Substitutions in a Nanobody Against a Bacterial Response Regulator Domain

The target was a response regulator domain from Bacteria, a member of a family of signalling proteins switched by phosphorylation. The site posed a mixed chemical problem. An exposed strand offered backbone groups for hydrogen bonding beside aromatic and aliphatic side chains, a neighbouring helix carried acidic residues, and the loops around them presented an amide, a proline and small residues. A binder therefore had to satisfy polar groups and cover apolar surface at once. Every structure and every outcome described here was computed, with the binding interface as the basis for judgement, and none was measured.

Target sequence: MTTATSGDRTLHILLIEDDEVDVMNVRRAFQKNHIANPLYVATNGLEGLEMLRNGAVPEGRRLVLLDLNLPKMNGIEFLRVLRADPELRTVSVVVLTTSADERDKIDAYNLNVAGYLLKPVTFINFVEVMATLNKYWTLVEMP

Starting nanobody sequence: QVQLQESGGGLVQPGGSLRLSCAASGTISDDDSMGWYRQAPGKERELVASIGPRDRTKYAESVEGRFTISRDNVKNTLYLQMNSLKPEDTAMYYCRDYNTGSWGQGTQVTVSS

The two are predicted to dock like this:
């Protein structure tokens, strides 16, 4: 018997991206493929933190899609603040990259990145990351 | 692309009330997140109130108890009821759709004796 509401199990996706074309690519991929997950948009790291803290992105299951090259608070700064915040440190983050070579460099920061998406974001690469993320989350949740 | 249009601003005396409206070009649902922000001259834009899924609301400390955010999903309109207005509430007020990242153009609220 399941007593949880559907809202408690819904994955809420926060896209932190300042490039309007890149935002549009994600929105189009979601729309064309009927992805029902709620999408929220912030244009810099400070705005993203505000939305995670003020309830605009509901508590529960949350995934941040993070571009590193952002104004005001860049993505690495955002990750450091996120991981230092007791209320947000477990929020899952997938980093948006422009090349496959950037992965090892970003992993060296040891900021618990759940995955990587090569831009432009498409339905196929998003689904592939989500499949990997589900397996990753299952492994992490086991003691 | 969702477009947002605010209205209902104006000049009001201290202690008065105003209701701001934000008409959305698209559908607003109980699952959407939206908010009101304000910006006084020479200051940064600040969050006033937000409403998220299942109508969960949050308010800035400076307006809590005086302002109420709500929405009408039939009219696709977000509201901000502002009571007990003070001169420090004077600002340009902006509507925001967190799901699209869209902002309205703003409506001026002026509270002066």

Residues were numbered sequentially along each chain, not by an antibody scheme. In the starting model, the binder's CDR3 lay along target residues Leu39 to Val41, with binder Arg96 facing target Glu47. CDR1 and CDR2 covered target Ala56, Asn54 and Pro58, while framework Tyr37 met target Glu50. Each step below was compared with the current lead, which at first was this starting design.

1. The first step combined serine 33 to asparagine, arginine 96 to valine and tyrosine 98 to phenylalanine. Ser33 had packed on target Tyr40 and Ala56 and hydrogen-bonded to the backbone of Ala56. Arg96 had bonded to the backbone of Val41 and formed a salt bridge with Glu47, and Tyr98 had paired backbone to backbone with Val41 while packing on Met51 and Ala56. The three substitutions left a binder predicted to be far weaker, and the starting design stayed in the lead. The model no longer placed the binder reliably. Valine cannot pair with the charge on Glu47, which may have contributed, though the three effects were not separated.

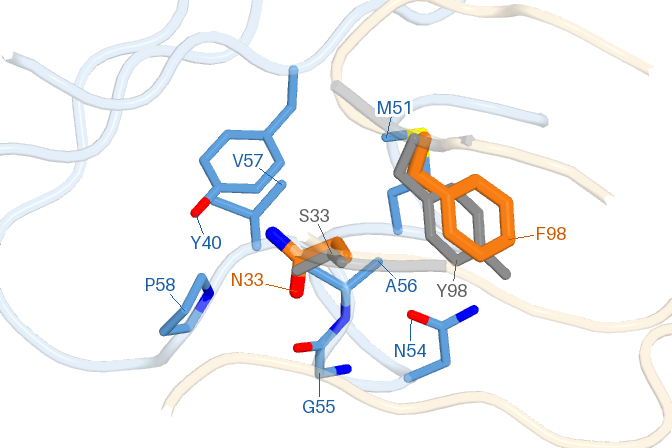
Close-up of serine 33 to asparagine and tyrosine 98 to phenylalanine, laid onto the earlier pose, with the old side chains gray, the new ones orange and target residues, including Tyr40, Met51 and Ala56, blue. The close-ups each come from a single predicted structure, whose polar contacts are dashed; only those that persist from model to model count as bonds in the text.

2. Threonine 100 to phenylalanine changed a CDR3 residue that had made only slight contact with target Arg27 and Val41. Logged for this substitution, predicted affinity for the target: much worsened. The starting design remained the current lead. No trustworthy placement was obtained, and the sparse contacts of the old threonine do not explain so large a loss.

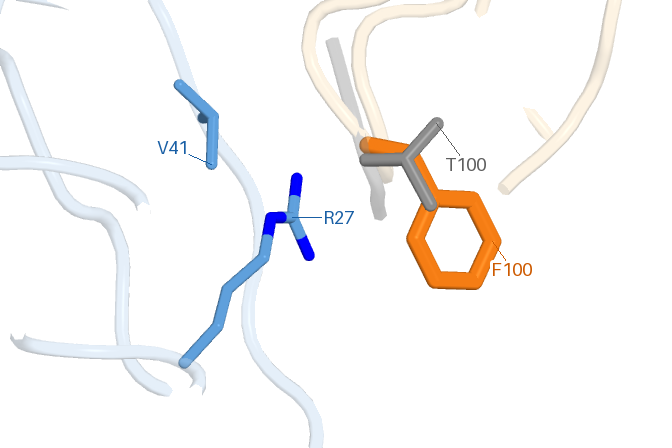
Close-up of threonine 100 to phenylalanine, with target Arg27 and Val41.

3. Asparagine 99 to serine altered a CDR3 side chain that had hydrogen-bonded to the backbone of target Leu39 and packed on Tyr40. With this substitution, the modelled association with the target seemed to deteriorate severely, so the lead did not change. The binding pose was lost. Serine is also polar but shorter, and it may not have reached the strand.

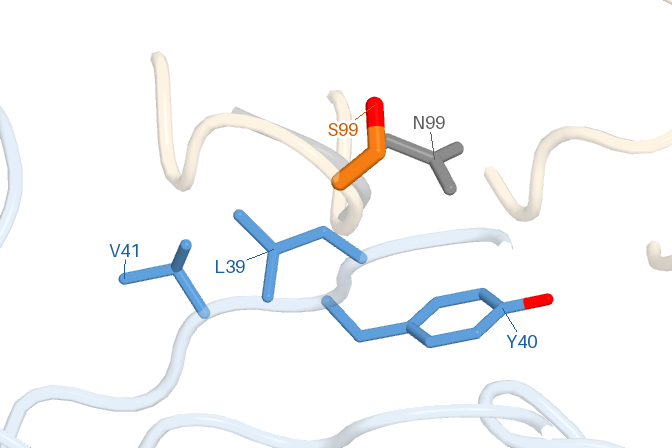
Close-up of asparagine 99 to serine, laid onto the earlier pose, with target Leu39, Tyr40 and Val41.

4. Aspartate 31 to proline, serine 33 to glycine and serine 50 to glycine were made together. Asp31 had no lasting contact with the target, Ser33 held Tyr40 and Ala56 as before, and Ser50 only grazed target Asn54. It was this triple variant whose binding was assessed, and that binding was predicted to be far weaker than that of the starting design, which was kept. The complex could not be modelled with confidence. Glycine has no side chain with which to replace the hydrogen bond of Ser33, a possible factor among three.

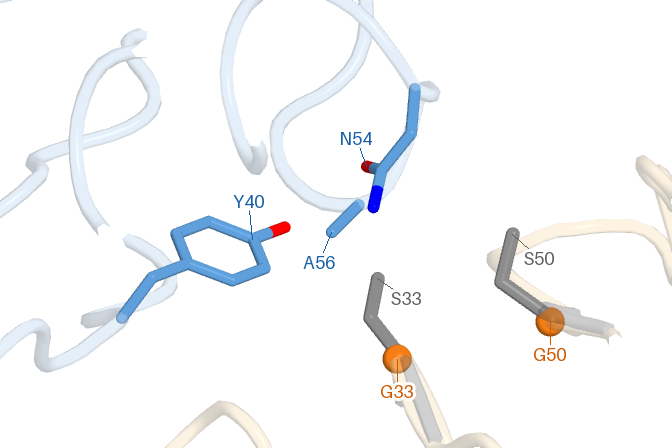
Close-up of serine 33 to glycine and serine 50 to glycine, laid onto the earlier pose, with target Tyr40, Asn54 and Ala56.

5. Proline 53 to methionine changed a CDR2 residue that had packed on target Pro58. The predicted affinity conferred by this substitution trailed that of the current lead by a wide margin, and the starting design was retained. No dependable pose remained. Methionine is also apolar, so its greater bulk is a more likely difficulty than its polarity.

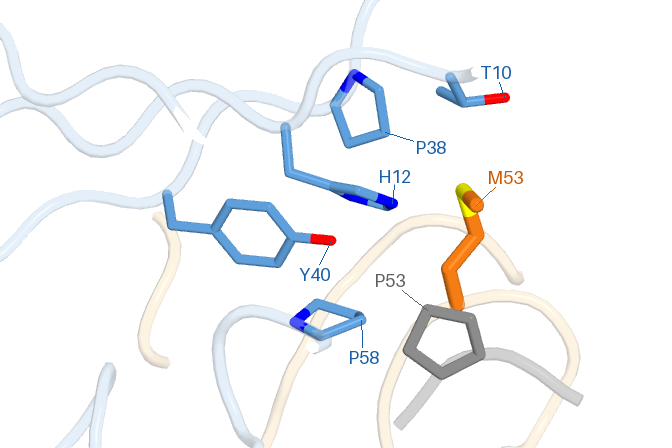
Close-up of proline 53 to methionine, with target residues including His12, Tyr40 and Pro58.

6. Glycine 101 to threonine added a side chain in CDR3 where the glycine had only brushed target Val41. The substitution left a binder predicted to be much weaker, and the starting design was still the lead. Its placement on the target became unreliable. The added bulk may have crowded the strand.

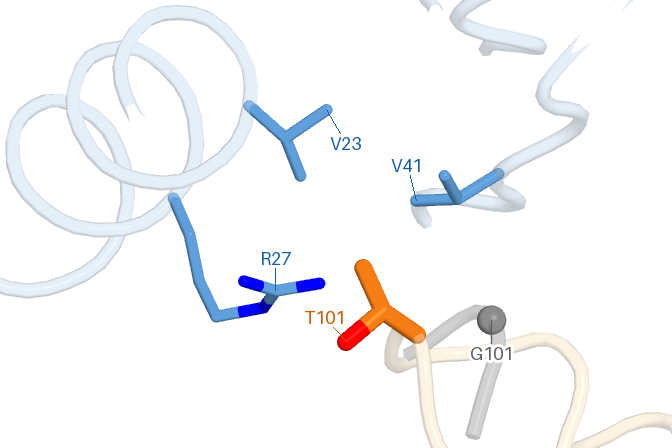
Close-up of glycine 101 to threonine, laid onto the earlier pose, with target Val23, Arg27 and Val41.

7. Three CDR2 substitutions followed: proline 53 to isoleucine, aspartate 55 to glycine and lysine 58 to arginine. Pro53 had packed on target Pro58 and Lys58 on target Asn54, while Asp55 had no stable partner. Logged for the set, predicted affinity for the target: much worsened. The starting design was kept. The model gave no secure pose. Isoleucine, like methionine, is bulkier than proline and may have fitted poorly, but the set does not isolate its effect.

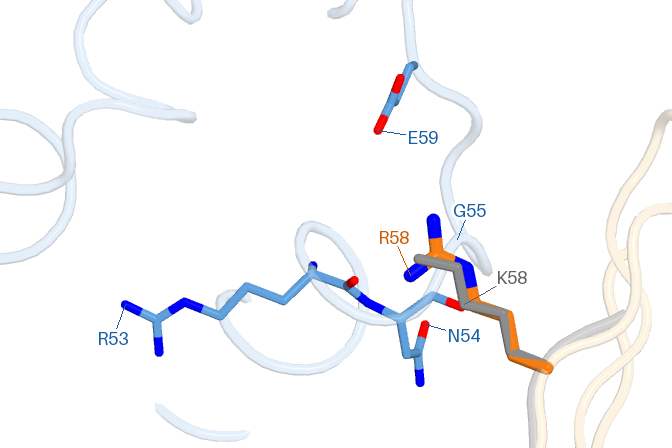
Close-up of lysine 58 to arginine, laid onto the earlier pose, with target Arg53, Asn54, Gly55 and Glu59.

8. Serine 50 to asparagine changed the CDR2 residue that had made only a glancing contact with target Asn54. With this substitution, the modelled association with the target seemed to improve greatly, and the variant became the current lead. Asn50 now hydrogen-bonded to both the backbone and the side chain of target Asn54. Its longer, amide-bearing side chain probably reached a polar partner that serine could not.

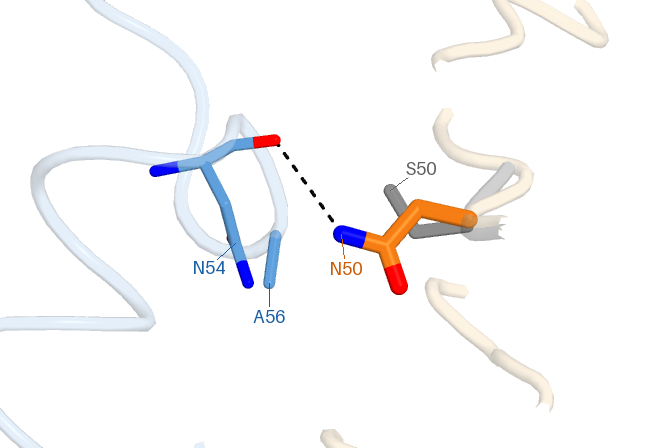
Close-up of serine 50 to asparagine, with target Asn54 and Ala56.

9. Proline 53 to phenylalanine, asparagine 99 to aspartate and glycine 101 to proline were combined on the Asn50 lead. Pro53 had packed on target Pro58, and Gly101 had lightly touched Val41. Asn99 had used its backbone to bond to target Arg27 and its side chain to bond to the backbone of Leu39, while packing on Tyr40. It was this triple variant whose binding was assessed, and that binding was predicted to be far weaker than that of the lead, which stood. The pose was no longer credible. Phenylalanine's size at position 53 may have contributed, but no single substitution can be blamed.

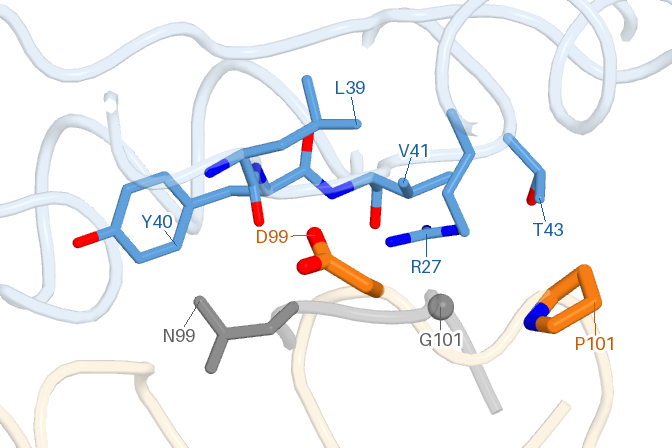
Close-up of asparagine 99 to aspartate and glycine 101 to proline, laid onto the earlier pose, with target residues including Arg27, Leu39 and Val41.

10. Asparagine 50 to serine, arginine 54 to glycine and glycine 101 to alanine came next. Asn50 had held target Asn54 through its two hydrogen bonds, Arg54 had no settled contact, and Gly101 lay lightly against Val41. The predicted affinity conferred by the set trailed that of the current lead by a wide margin, and the lead was unchanged. Confidence in the pose was lost. Giving up the bonds to Asn54 probably cost binding, yet the starting design had kept its pose with Ser50, so that reversal alone does not explain the collapse.

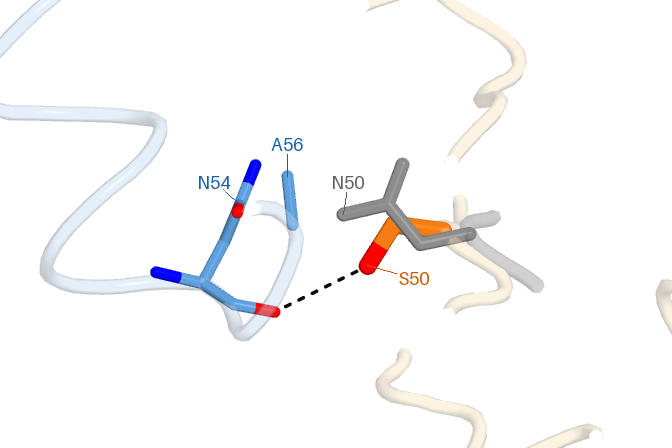
Close-up of asparagine 50 to serine, with target Asn54 and Ala56.

11. Serine 33 to asparagine, asparagine 50 to phenylalanine and asparagine 99 to leucine replaced three residues whose side chains had hydrogen-bonded to the target, at Ala56, Asn54 and Leu39 respectively. The set left a binder predicted to be far weaker, and the Asn50 design was kept. No firm placement was found. Phenylalanine and leucine cannot make side-chain hydrogen bonds, a probable though unseparated cause.

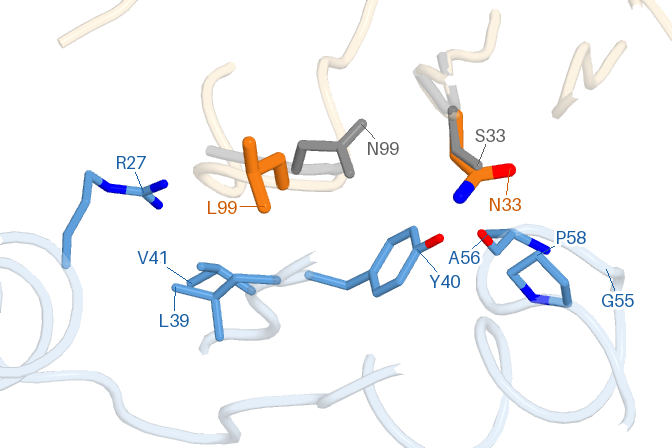
Close-up of serine 33 to asparagine and asparagine 99 to leucine, laid onto the earlier pose, with target residues including Leu39, Tyr40 and Ala56.

12. Aspartate 31 to tyrosine, asparagine 50 to serine and glycine 101 to alanine were tried together. Asp31 had no stable contact, Asn50 bonded to target Asn54, and Gly101 lightly met Val41. Logged for the set, predicted affinity for the target: much worsened. The Asn50 design stayed in the lead. The pose again became uncertain. The lost bonds to Asn54 may account for part of the decline, but not clearly for all of it.

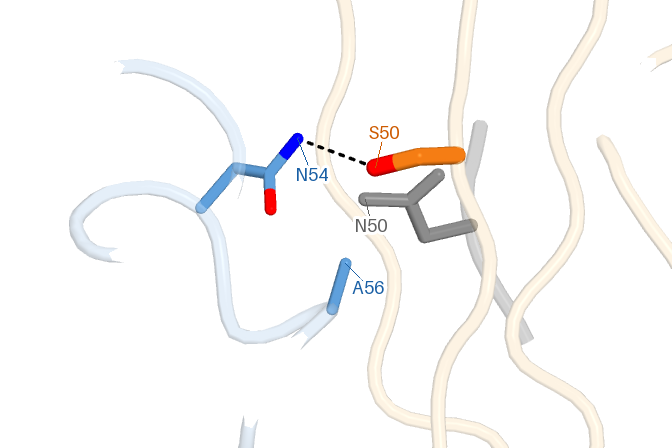
Close-up of asparagine 50 to serine in the variant that also carried tyrosine 31, with target Asn54 and Ala56.

13. Aspartate 31 to asparagine, threonine 100 to phenylalanine and glycine 101 to alanine were placed on the Asn50 lead. Asp31 had lacked a stable partner, Thr100 had slight contact with target Arg27 and Val41, and Gly101 had slight contact with Val41. With these substitutions, the modelled association with the target seemed to improve, and the variant became the current lead. Phe100 packed on Arg27, Ala101 packed on Val41, Asn31 lightly met Tyr40, and binder Arg54 gained a salt bridge with target Asp8. The larger apolar surface in CDR3 probably helped, although the three contributions were not separated. Phenylalanine 100 had failed alone on the starting design, so its value appeared to depend on its surroundings.

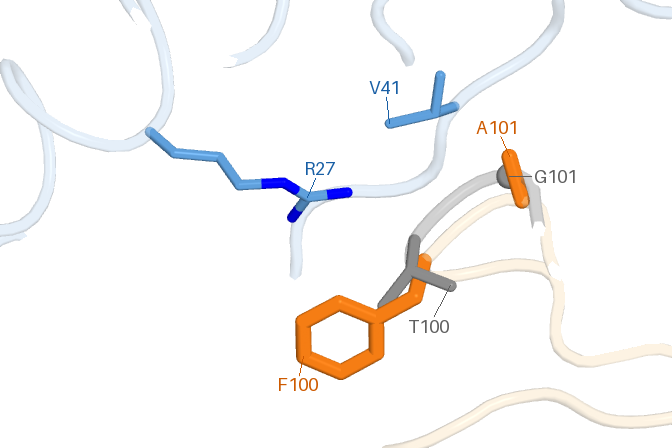
Close-up of threonine 100 to phenylalanine and glycine 101 to alanine, with target Arg27 and Val41.

14. Proline 53 to phenylalanine, lysine 58 to leucine and phenylalanine 100 to aspartate were combined. Pro53 had packed on target Pro58, and Phe100 on target Arg27. Lys58 had hydrogen-bonded to the backbone of target Arg53 and packed on Asn54. It was this triple variant whose binding was assessed, and that binding was predicted to be far weaker than that of the lead, which was retained. The model offered no reliable pose. A bulkier residue against Pro58 may again have contributed, but the set leaves the cause open.

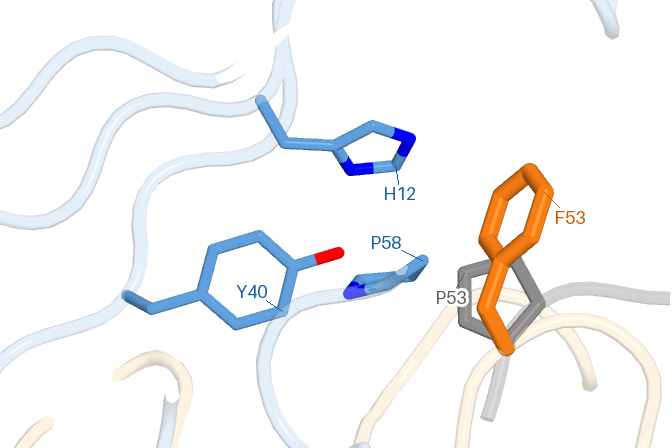
Close-up of proline 53 to phenylalanine, with target His12, Tyr40 and Pro58.

15. Asparagine 50 to arginine, arginine 56 to leucine and tyrosine 98 to asparagine were made together. Asn50 had bonded to target Asn54, Arg56 had faintly touched Asp8, and Tyr98 had paired with the backbone of Val41 and packed on Met51 and Ala56. The predicted affinity conferred by the set trailed that of the current lead by a wide margin, and the lead was kept. Here the contacts could be read. Arg50 bonded to the backbone of Gly55 and packed on Gly55 and Ala56, Leu56 found no stable partner, and Asn98 kept the listed contacts of Tyr98. Binder Arg96 gained a bond to the backbone of Val41, but Ser33 lost its packing on Ala56 and Tyr37 lost its contacts with Glu50. The lost polar contacts with Asn54 and Glu50 probably outweighed the gains.

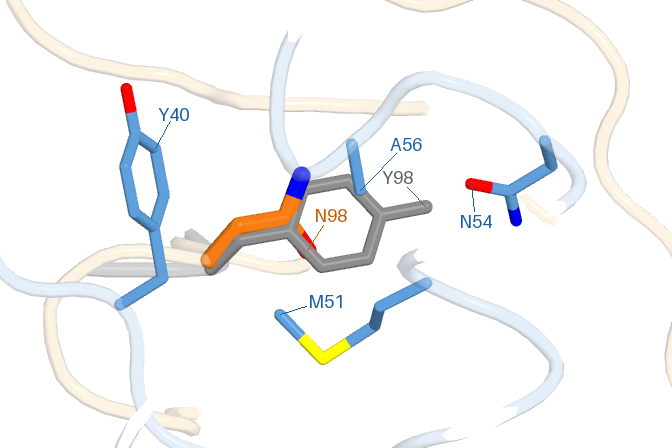
Close-up of tyrosine 98 to asparagine, with target Tyr40, Met51, Asn54 and Ala56.

16. Aspartate 32 to threonine changed a CDR1 residue with no lasting contact with the target. The substitution left a binder predicted to be about equally good, and the current lead was not replaced. Thr32 found no stable contact either, which fits a position lying away from the interface.

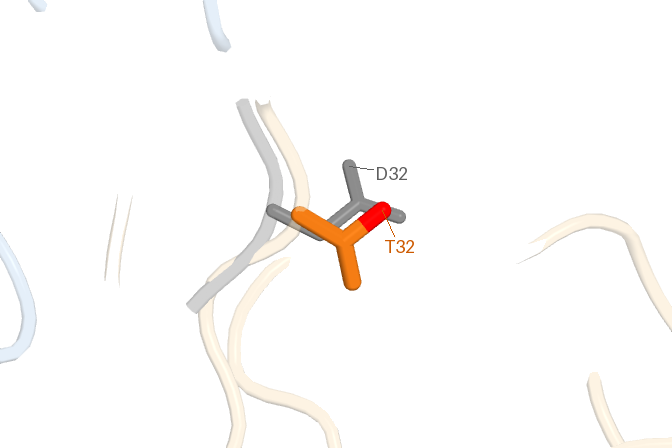
Close-up of aspartate 32 to threonine, where no target residue lay close enough to be drawn.

17. Lysine 58 to glutamine changed the residue that had bonded to the backbone of target Arg53 and packed on Asn54. Logged for this substitution, predicted affinity for the target: worsened. The lead was unchanged. Gln58 bonded to the backbone of target Gly55 instead, and the salt bridge between binder Arg54 and target Asp8 disappeared. One hydrogen bond had replaced another at position 58, so the contacts explain the decline only in part.

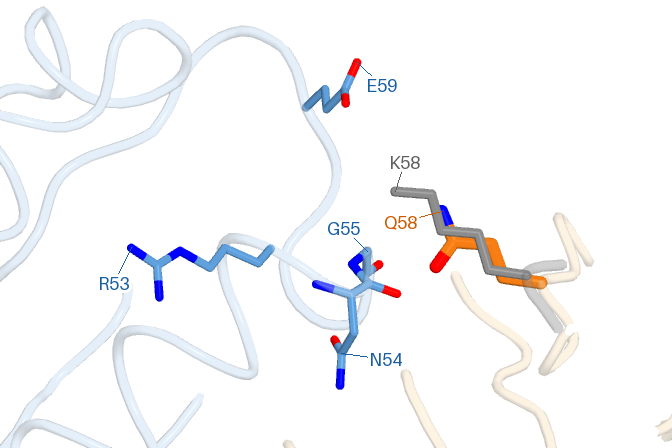
Close-up of lysine 58 to glutamine, with target Arg53, Asn54, Gly55 and Glu59.

18. Serine 29 to threonine, aspartate 32 to threonine and lysine 58 to asparagine were combined. Residues 29 and 32 had no stable contacts, while Lys58 still bonded to the backbone of target Arg53 and packed on Asn54. With these substitutions, the modelled association with the target seemed to improve, and the variant became the current lead. Asn58 made only light contact with Asn54 and Gly55, and binder Asn31 now packed on target Pro38. Ser33 lost its packing on Ala56, Asn99 its packing on Tyr40, and Arg54 its salt bridge with Asp8. More contacts were lost than gained, so they do not explain the improvement. Threonine 32 alone had made little difference to the same lead.

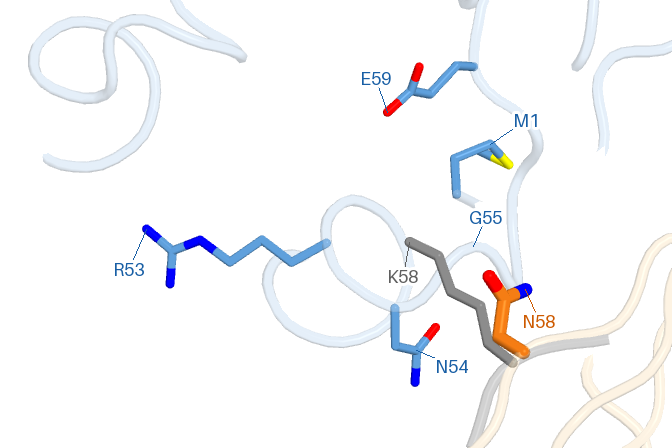
Close-up of lysine 58 to asparagine, with target residues including Arg53, Asn54 and Gly55.

The last variant was the best overall. It was predicted to bind far better than the starting design, through an interface modelled with confidence, and it differed from that design at positions 29, 31, 32, 50, 58, 100 and 101.

Final nanobody sequence: QVQLQESGGGLVQPGGSLRLSCAASGTITDNTSMGWYRQAPGKERELVANIGPRDRTNYAESVEGRFTISRDNVKNTLYLQMNSLKPEDTAMYYCRDYNFASWGQGTQVTVSS

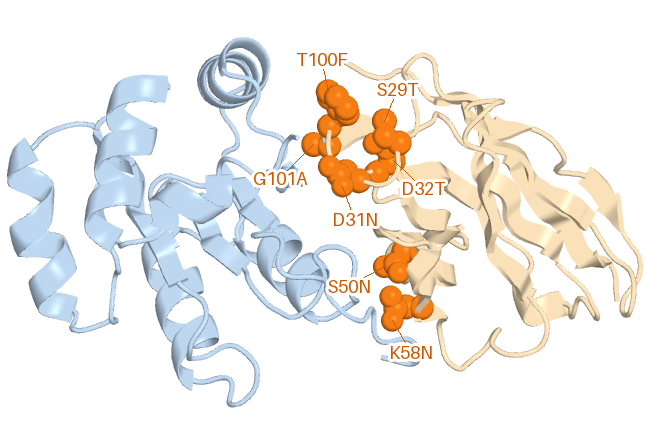
The whole final complex, with the target pale blue, the binder pale orange and the side chains that differ from the start shown as orange spheres.

The predictions favored a binder that met this target's polar groups precisely and covered its apolar strand without crowding it. The clearest gain came at binder position 50, where asparagine bonded to target Asn54; serine was weaker, and glycine, phenylalanine and arginine appeared only in combinations that failed. Position 99 favored asparagine, which reached the backbone of Leu39. Serine failed there alone, and aspartate and leucine failed in company. Position 53 favored compact proline against Pro58, since methionine failed alone and isoleucine and phenylalanine failed within sets.

In CDR3, position 101 appeared to need a small residue beside Val41. Threonine failed alone, whereas alanine was accepted with Asn50 and Phe100 but appeared in two failed sets that reverted position 50 to serine. An aromatic residue at position 100 could cover Arg27, but only in a suitable background. Arg96, facing the acidic Glu47 and Glu50, Tyr98, against Met51 and Ala56, and Ser33, bonded to the backbone of Ala56, are best kept. That advice is tentative, because their replacements were tested only in combinations. Tyr37, which met Glu50, and Leu47, which packed on Asn54, were never varied.

The edges of the site were more permissive. Position 32 tolerated threonine, and position 31 accepted asparagine, which in the final model bonded to the backbone of Ala36 and packed on Pro38. At position 58, glutamine was unfavorable alone, while asparagine was accepted within an improved set. Overall, the predictions advise against bulk at positions 53 and 101, against losing the hydrogen-bonding side chains at positions 50 and 99, and against assuming that a substitution will behave alike in every background.